Client: What is the target?

Consultant: It is 6-carboxy-5,6,7,8-tetrahydropterin synthase from Cellvibrionales, possibly just one domain of it. The site is mainly helical, with a loop and a little strand alongside.

Client: The binder is a nanobody, and both chains are numbered sequentially, without an antibody scheme.

Target: MHTVELYKEFRFDAAHFLPHAPDGHPNKRMHGHSFRVSVFMRGAPNAETGLLQDLQEVNEAIAKVHDLLDHNTLNEIAGLEVPTLENLSIFIFNALADALPTLYKVGVHRDSLHEGCEYVGRAA

Starting nanobody: QVQLVESGGGLVRTGGSLRLSCAASGSLLRGAFVKWYRQAPGLQREWIATILTNNVKMYASSVEGRFTGSRENEETVYLYLNNLEPEDTAVYYCEVWTVPENRHYWGQGTQVTVSS

The predicted pose of the binder on its target:
């Protein structure tokens, strides 16, 4: 029995601000980022099909999360009023978790700033 | 004290329809994911639908095209069950996950029985 890690990435562009930043801090002003999201599934492939998770199902779930986030102001999405990388990664994980039962980790990255957050939402 | 109550279950013939509701005290559903599950006798609980914030919806393949979730307001979410089949017979549960607080609330369930 082999354990594999399957992944898919998507990108979205969104505006946000951090409401708890000090007055005058750049993050308190509305600003935009391009985000790269990595979605990781883990487990043993099915012995008959050889698949851990159907990637078409992954793409369909991702598309709905993409449509929620892309070209929006994150602060206006209920549940993301404080849209840090940490909260965004947790939000995306939980948005996908039931549709993707093999999902174990979501990463959210701002590649232009060389930074990101990875949330492990299921035990290894 | 937070309460979460499912209702709207009942007995219906094959091909029939029902509307389930998930009602919460206060404004619990604001900023929450509302999830629907069902459990038939002798089987494990099965996820069937998630209604994200902003009313974006995901469905299990077993119910897609027949079931529709909808937020009514910050206190009530509906699940419309159409073209019901005997295999849909189960206790239906809603779960509310409050995103900022990371809290999970479950209802007691409502029975749906589909006769042939």
């Amino acid at each position: 029995m082999h354990t594999v890690e399957l992944y898919k990435e998507f990108r979205f562009d969104a505006a946000h601000f951090l409401p708890h930043a000090p007055d005058g801090h750049p993050n308190k002003r509305m600003h935009g980022h391009s985000f790269r999201v990595s979605v990781f599934m883990r487990g043993a492939p099915n012995a008959e099909t050889g698949l851990l998770q159907d990637l078409q199902e992954v793409n369909e779930a991702i598309a709905k999360v993409h449509d929620l986030l892309d070209h929006n102001t994150l602060n206006e999405i209920a549940g993301l009023e404080v849209p840090t990388l940490e909260n965004l990664s947790i939000f995306i994980f939980n948005a996908l978790a039931d549709a993707l039962p093999t999902l174990y980790k979501v990463g959210v990255h701002r590649d232009s700033l060389h930074e990101g957050c990875e949330y492990v939402g299921r035990a290894a | 004290q937070v309460q979460l109550v499912e209702s709207g279950g009942g007995l219906v013939r094959t091909g029939g329809s029902l509307r389930l509701s998930c009602a919460a005290s206060g404004s619990l559903l604001r900023g929450a994911f509302v999830k629907w599950y069902r459990q038939a006798p002798g089987l494990q609980r099965e996820w069937i639908a998630t209604i994200l914030t902003n009313n974006v919806k995901m469905y299990a393949s077993s119910v897609e095209g027949r079931f529709t979730g909808s937020r009514e307001n910050e206190e009530t979410v509906y699940l419309y069950l159409n073209n019901l089949e005997p295999e849909d017979t189960a206790v239906y549960y809603c779960e509310v996950w409050t995103v900022p607080e990371n809290r999970h609330y479950w209802g007691q369930g409502t029975q749906v029985t589909v006769s042939s």

How do they meet?

Consultant: The binder's F33 lies against the target's F91, N94 and A95, while its K35, Y37 and W47 gather around the target's D98. CDR2 reaches the target's K64, L68 and A78. All structures and changes in binding here are computed, not measured.

Client: What does the first step, L52->P with V99->P, do?

Consultant: The modelled interface deteriorates sharply, with no reliable pose. The binder loses L52 in CDR2, which touches the target's A95, and V99 in CDR3, which touches the target's G79 and F91. Proline may distort either loop.

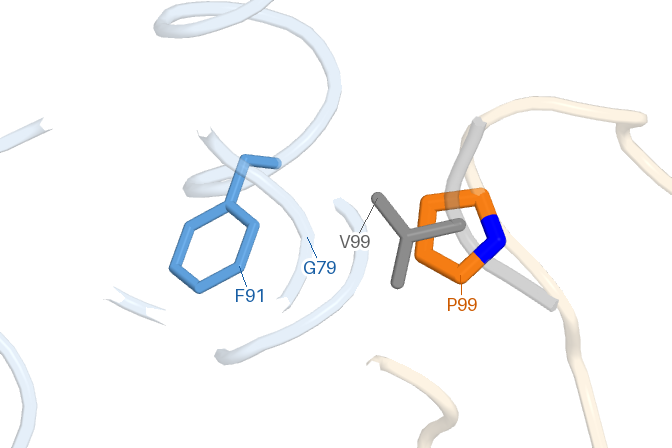
V99->P is overlaid on the earlier pose near the target's G79 and F91, with the old side chain gray, the new orange and target residues blue. The close-ups each come from a single predicted structure, whose polar contacts are dashed; the discussion ignores those that don't recur across predictions.

Client: And K35->F with V99->R?

Consultant: The modelled interaction gets much weaker, and the binder's placement is uncertain. Phenylalanine in CDR1 cannot keep lysine's salt bridge to the target's D98, and arginine may suit the greasy spot by the target's F91 poorly.

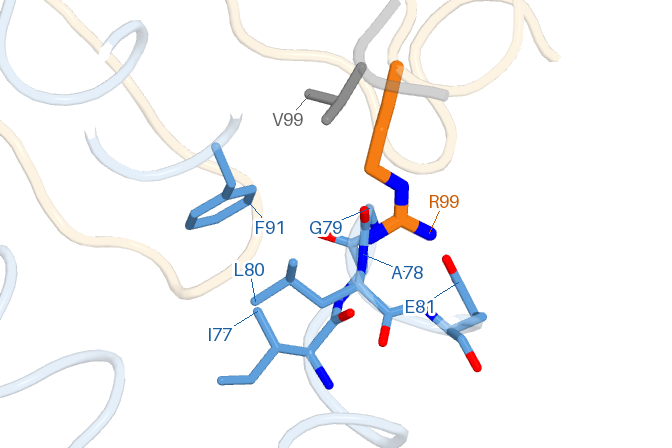
V99->R is overlaid on the earlier pose near the target's G79, E81 and F91.

Client: What about K35->Y with N54->W?

Consultant: Again the modelled interface deteriorates badly, leaving no dependable pose. The same salt bridge is given up, and tryptophan may be too bulky where the binder's N54 meets the target's L68.

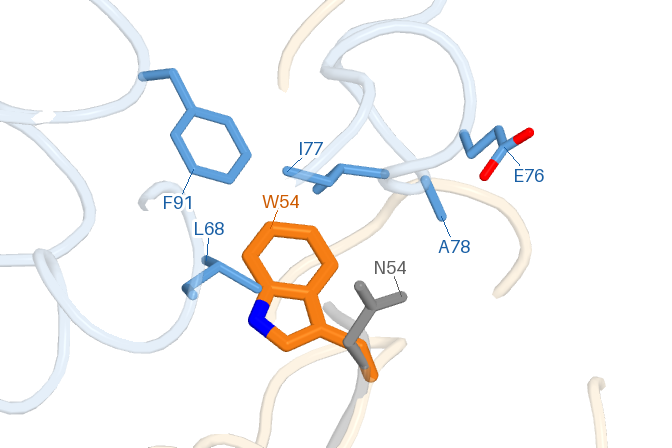
N54->W is overlaid on the earlier pose near the target's L68, I77 and A78.

Client: How do G31->K and K57->A fare?

Consultant: The modelled interface improves, and this becomes the working design. In CDR1, glycine only grazes the target's A78 and G79, whereas lysine forms a salt bridge with the target's E81. The binder's residue 57 hydrogen-bonds to the target's K64 through its backbone, so alanine keeps that bond. The new charge pair may help, though neither mutation is seen alone.

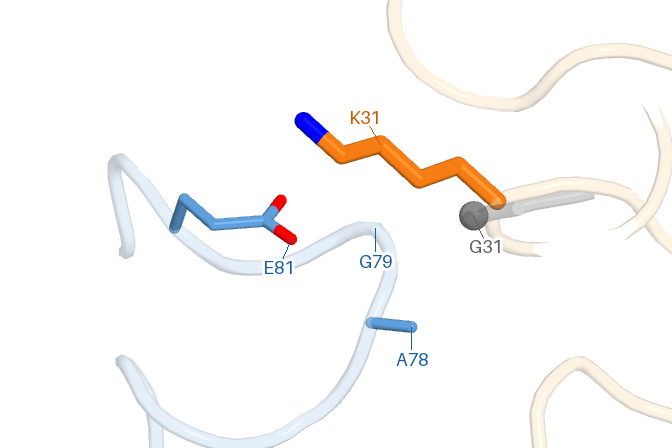
G31->K is shown with the target's A78, G79 and E81.

Client: What happens with T53->P and T98->R?

Consultant: A far weaker modelled interaction results. The binder's T53 rests against the target's A78 and hydrogen-bonds to its backbone. Proline cannot donate that bond and touches the target's L68 instead, while the binder's K31 loses the target's E81. The binder's residue 98, in CDR3, has no lasting contact either way.

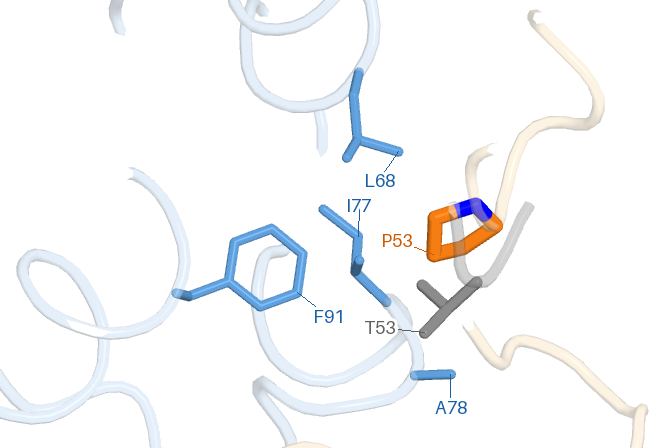
T53->P is shown with the target's L68, I77, A78 and F91.

Client: And F33->Y with L52->D?

Consultant: The modelled interface deteriorates severely, and no trustworthy pose emerges. Both original side chains touch the target's A95, so a hydroxyl and a negative charge may be costly to bury on that nonpolar patch.

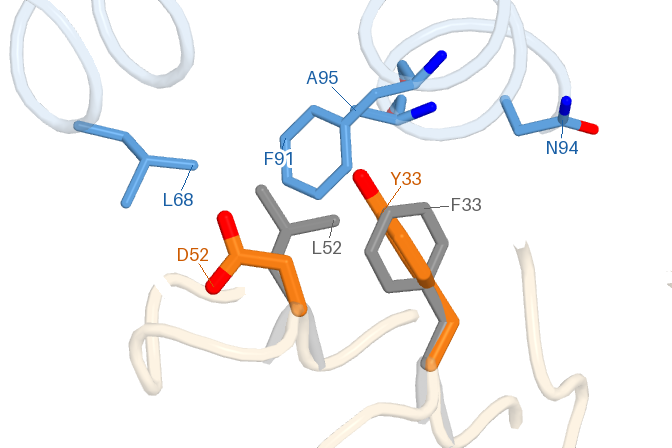
F33->Y and L52->D are overlaid on the earlier pose near the target's F91, N94 and A95.

Client: What comes of V56->T with T98->R?

Consultant: The modelled interaction gets stronger, and both mutations join the working design. Threonine in CDR2 meets the target's K64 as valine does, arginine finds no steady partner, and the binder's V99 loses the target's F91. These contacts do not explain the gain. Since T98->R is tolerated here, T53->P is the likelier cause of the earlier loss.

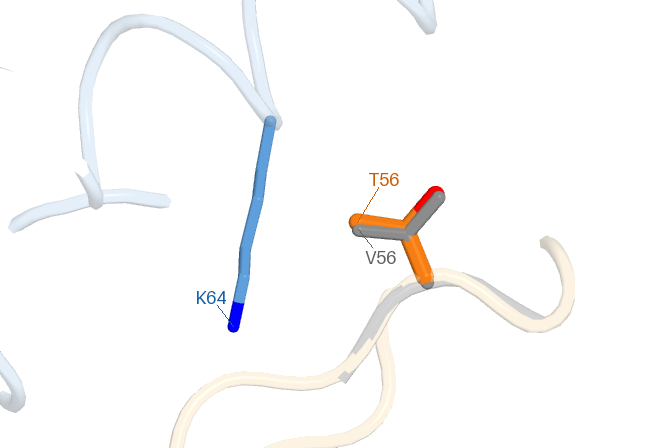
V56->T is shown with the target's K64.

Client: How about L52->I with T53->N?

Consultant: The modelled interface deteriorates greatly. Isoleucine keeps the target's A95 and adds its L68, but asparagine gives up the hydrogen bond to the target's A78 and only brushes L68. The binder's K31 also loses its salt bridge. Even similar side chains appear to unsettle this part of CDR2.

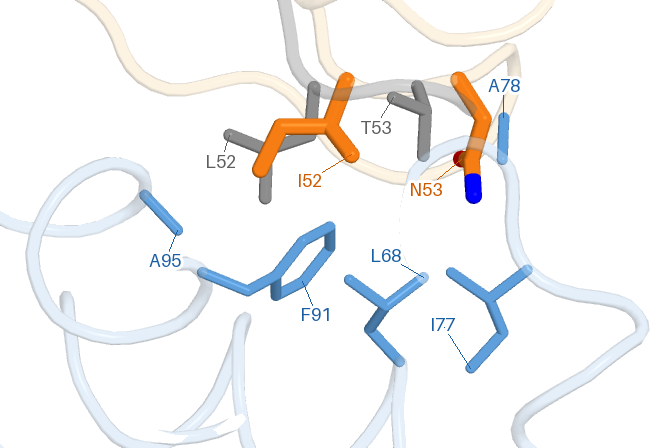
L52->I and T53->N are shown with the target's L68, A78 and A95.

Client: What do N55->G and V99->L give?

Consultant: They give a stronger modelled interaction and enter the working design. Where valine now touches only the target's G79, the longer leucine reaches its N87, I90 and F91, plausibly filling a largely hydrophobic spot. The binder's K35 gains a hydrogen bond to the backbone of the target's N94, and its Y37 engages the target's D98, although its K31 salt bridge goes. The binder's residue 55 makes no steady contact, but glycine could ease the CDR2 turn, so the credit cannot be divided.

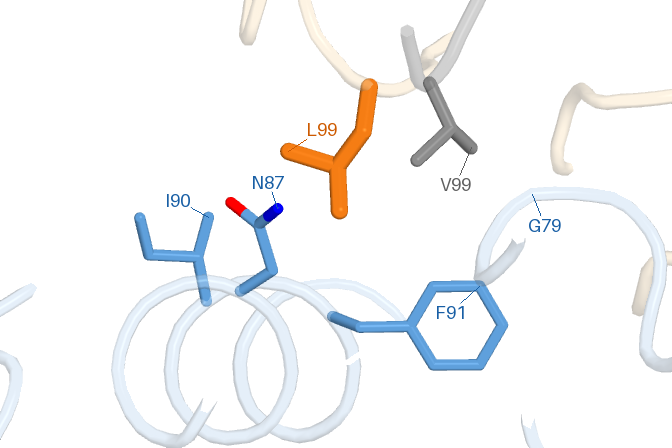
V99->L is shown with the target's G79, N87, I90 and F91.

Client: And T56->M with L99->F?

Consultant: The modelled interaction weakens greatly. Methionine adds the target's D67 to K64, and phenylalanine keeps leucine's partners. However, the binder's T53 and W97 lose their hydrogen bonds to the target's A78 and N94, respectively. The extra bulk may nudge the binder out of position.

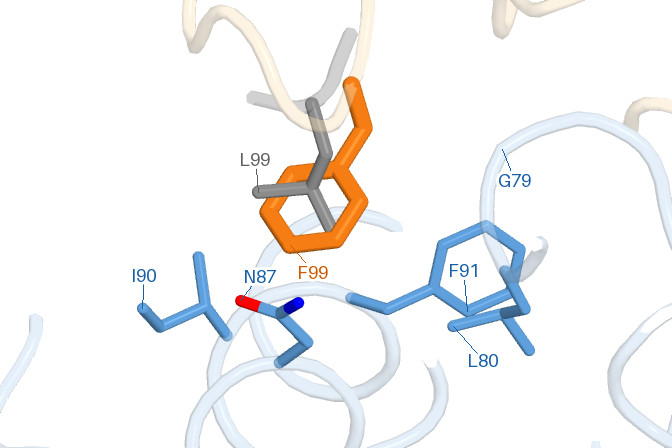
L99->F is shown with the target's N87, I90 and F91.

Client: Where do F33->R and T53->L lead?

Consultant: The modelled interface deteriorates heavily, with no convincing placement. Arginine puts a charge where the binder's ring meets the target's F91 and A95, and leucine has no hydroxyl to offer the target's A78. Either could be responsible.

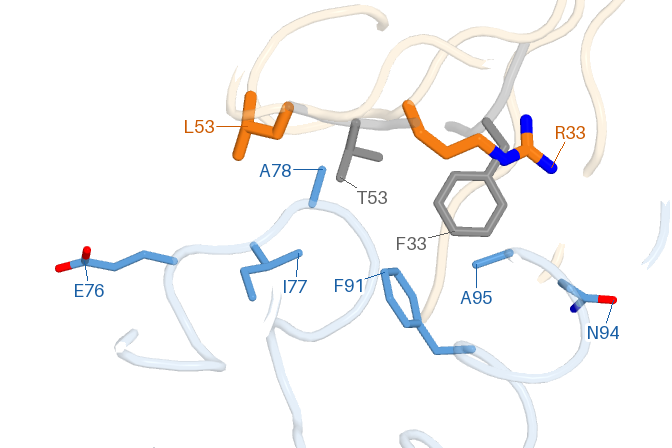
F33->R and T53->L are shown with the target's A78, F91, N94 and A95.

Client: What about L52->A with N102->D?

Consultant: The modelled interaction becomes far weaker, and the pose is unresolved. Alanine may be too short to reach the target's A95. The binder's N102, in CDR3, only skims the target's I90, N94 and Y119, but a new charge there could also matter.

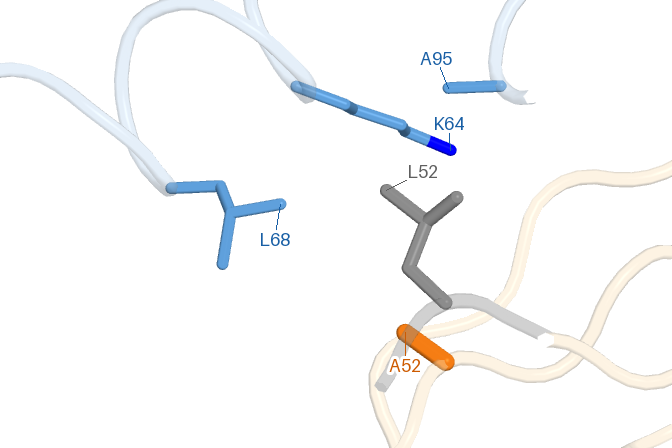
L52->A is overlaid on the earlier pose near the target's K64, L68 and A95.

Client: And T53->Y with A57->V?

Consultant: The modelled interface suffers a large deterioration. Valine preserves the backbone bond to the target's K64. Tyrosine spreads over the target's L68, I77 and A78 but lacks threonine's hydrogen bond, and the binder's L52 leaves the target's A95. Broader contact apparently does not replace a precise fit.

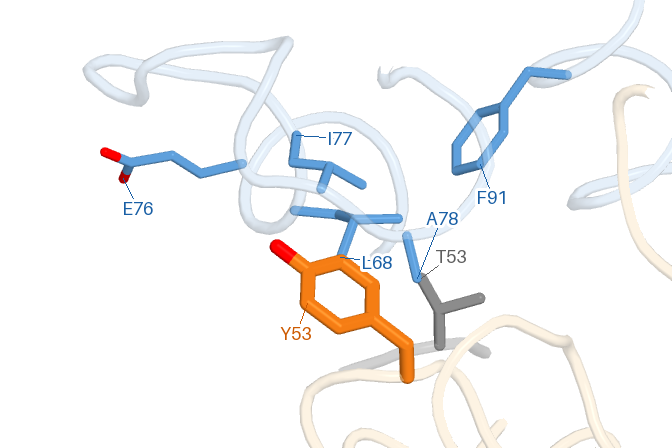
T53->Y is shown with the target's L68, I77 and A78.

Client: How do L52->M and T56->Q do?

Consultant: They make the modelled interaction much weaker. Glutamine still touches the target's K64, but methionine trades the target's A95 for its K64 and L68. The binder's F33 and Y37 lose contact with the target's N94 and D98, respectively, which suggests the binder shifts.

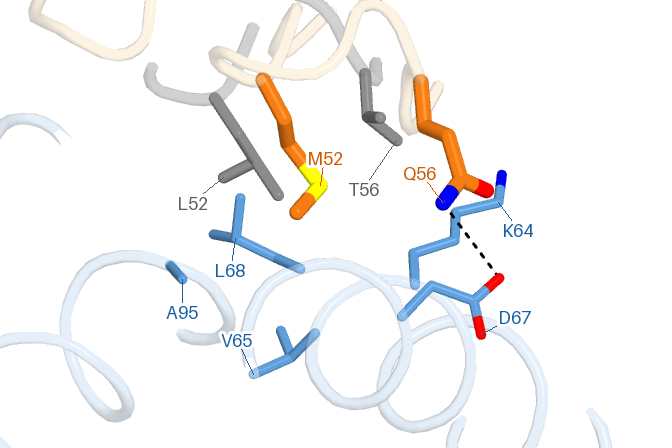
L52->M and T56->Q are shown with the target's K64, L68 and A95.

Client: What follows from L52->F with W97->F?

Consultant: The modelled interface deteriorates steeply. The binder's F52 keeps the target's A95 and adds its L68. In CDR3, tryptophan covers the target's I90 and F91 and hydrogen-bonds to its N94, while phenylalanine merely touches N94. Losing the larger ring and its hydrogen-bond donor probably contributes.

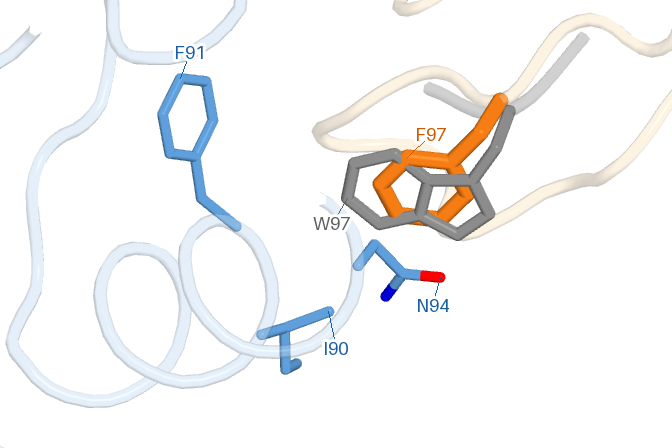
W97->F is shown with the target's I90, F91 and N94.

Client: And K31->L with F33->W?

Consultant: The modelled interaction gets far weaker. Leucine hardly reaches the target's E81, which lysine lies against. Tryptophan keeps phenylalanine's partners, but the binder's Y37, L52 and M58 lose contact with the target's D98, A95 and A61, respectively. The bigger ring may prop the surfaces apart.

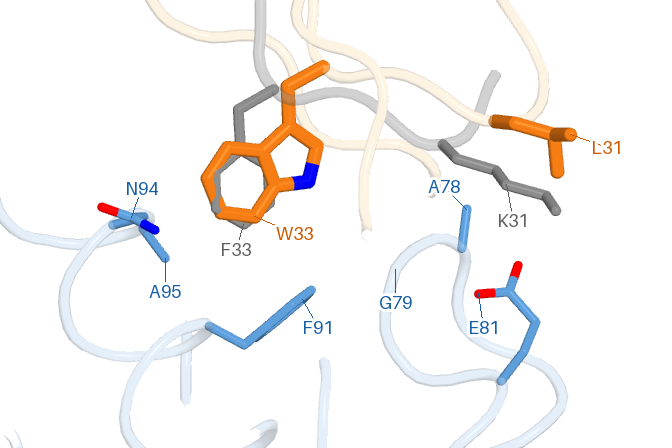
F33->W and K31->L are shown with the target's E81, F91, N94 and A95.

Client: Which design is best overall?

Consultant: The working design carrying G31->K, N55->G, V56->T, K57->A, T98->R and V99->L. Its modelled interaction is much stronger than at the start, and its interface is confidently predicted.

Final nanobody: QVQLVESGGGLVRTGGSLRLSCAASGSLLRKAFVKWYRQAPGLQREWIATILTNGTAMYASSVEGRFTGSRENEETVYLYLNNLEPEDTAVYYCEVWRLPENRHYWGQGTQVTVSS

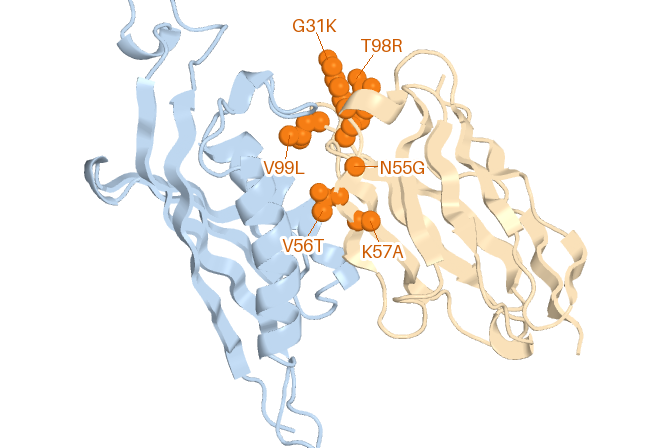
The final complex shows the target in pale blue, the binder in pale orange and side chains that differ from the start as orange spheres.

Client: So what does this target want from a binder?

Consultant: The predictions favor closely fitted hydrophobic side chains over the target's I90, F91 and A95, supplied by the binder's F33, L52, W97 and L99. They also favor polar anchors: the binder's K35 and Y37 at the target's D98, with W47 alongside, its W97 bonding to the target's N94, and its T53 bonding to the backbone of the target's A78. At the edges, the binder's K31 suits the target's acidic E81, and its N54, T56, A57 and M58 cover the target's helix bearing A61, K64 and L68.

The predictions argue against prolines in the contacting loops, charges on the hydrophobic patch, aromatics at binder position 35 and extra bulk at 33, 56 or 99. The binder's L52 and T53 are best kept, as every variant replacing either is modelled as much weaker. Because mutations come in pairs, each of these preferences remains an inference.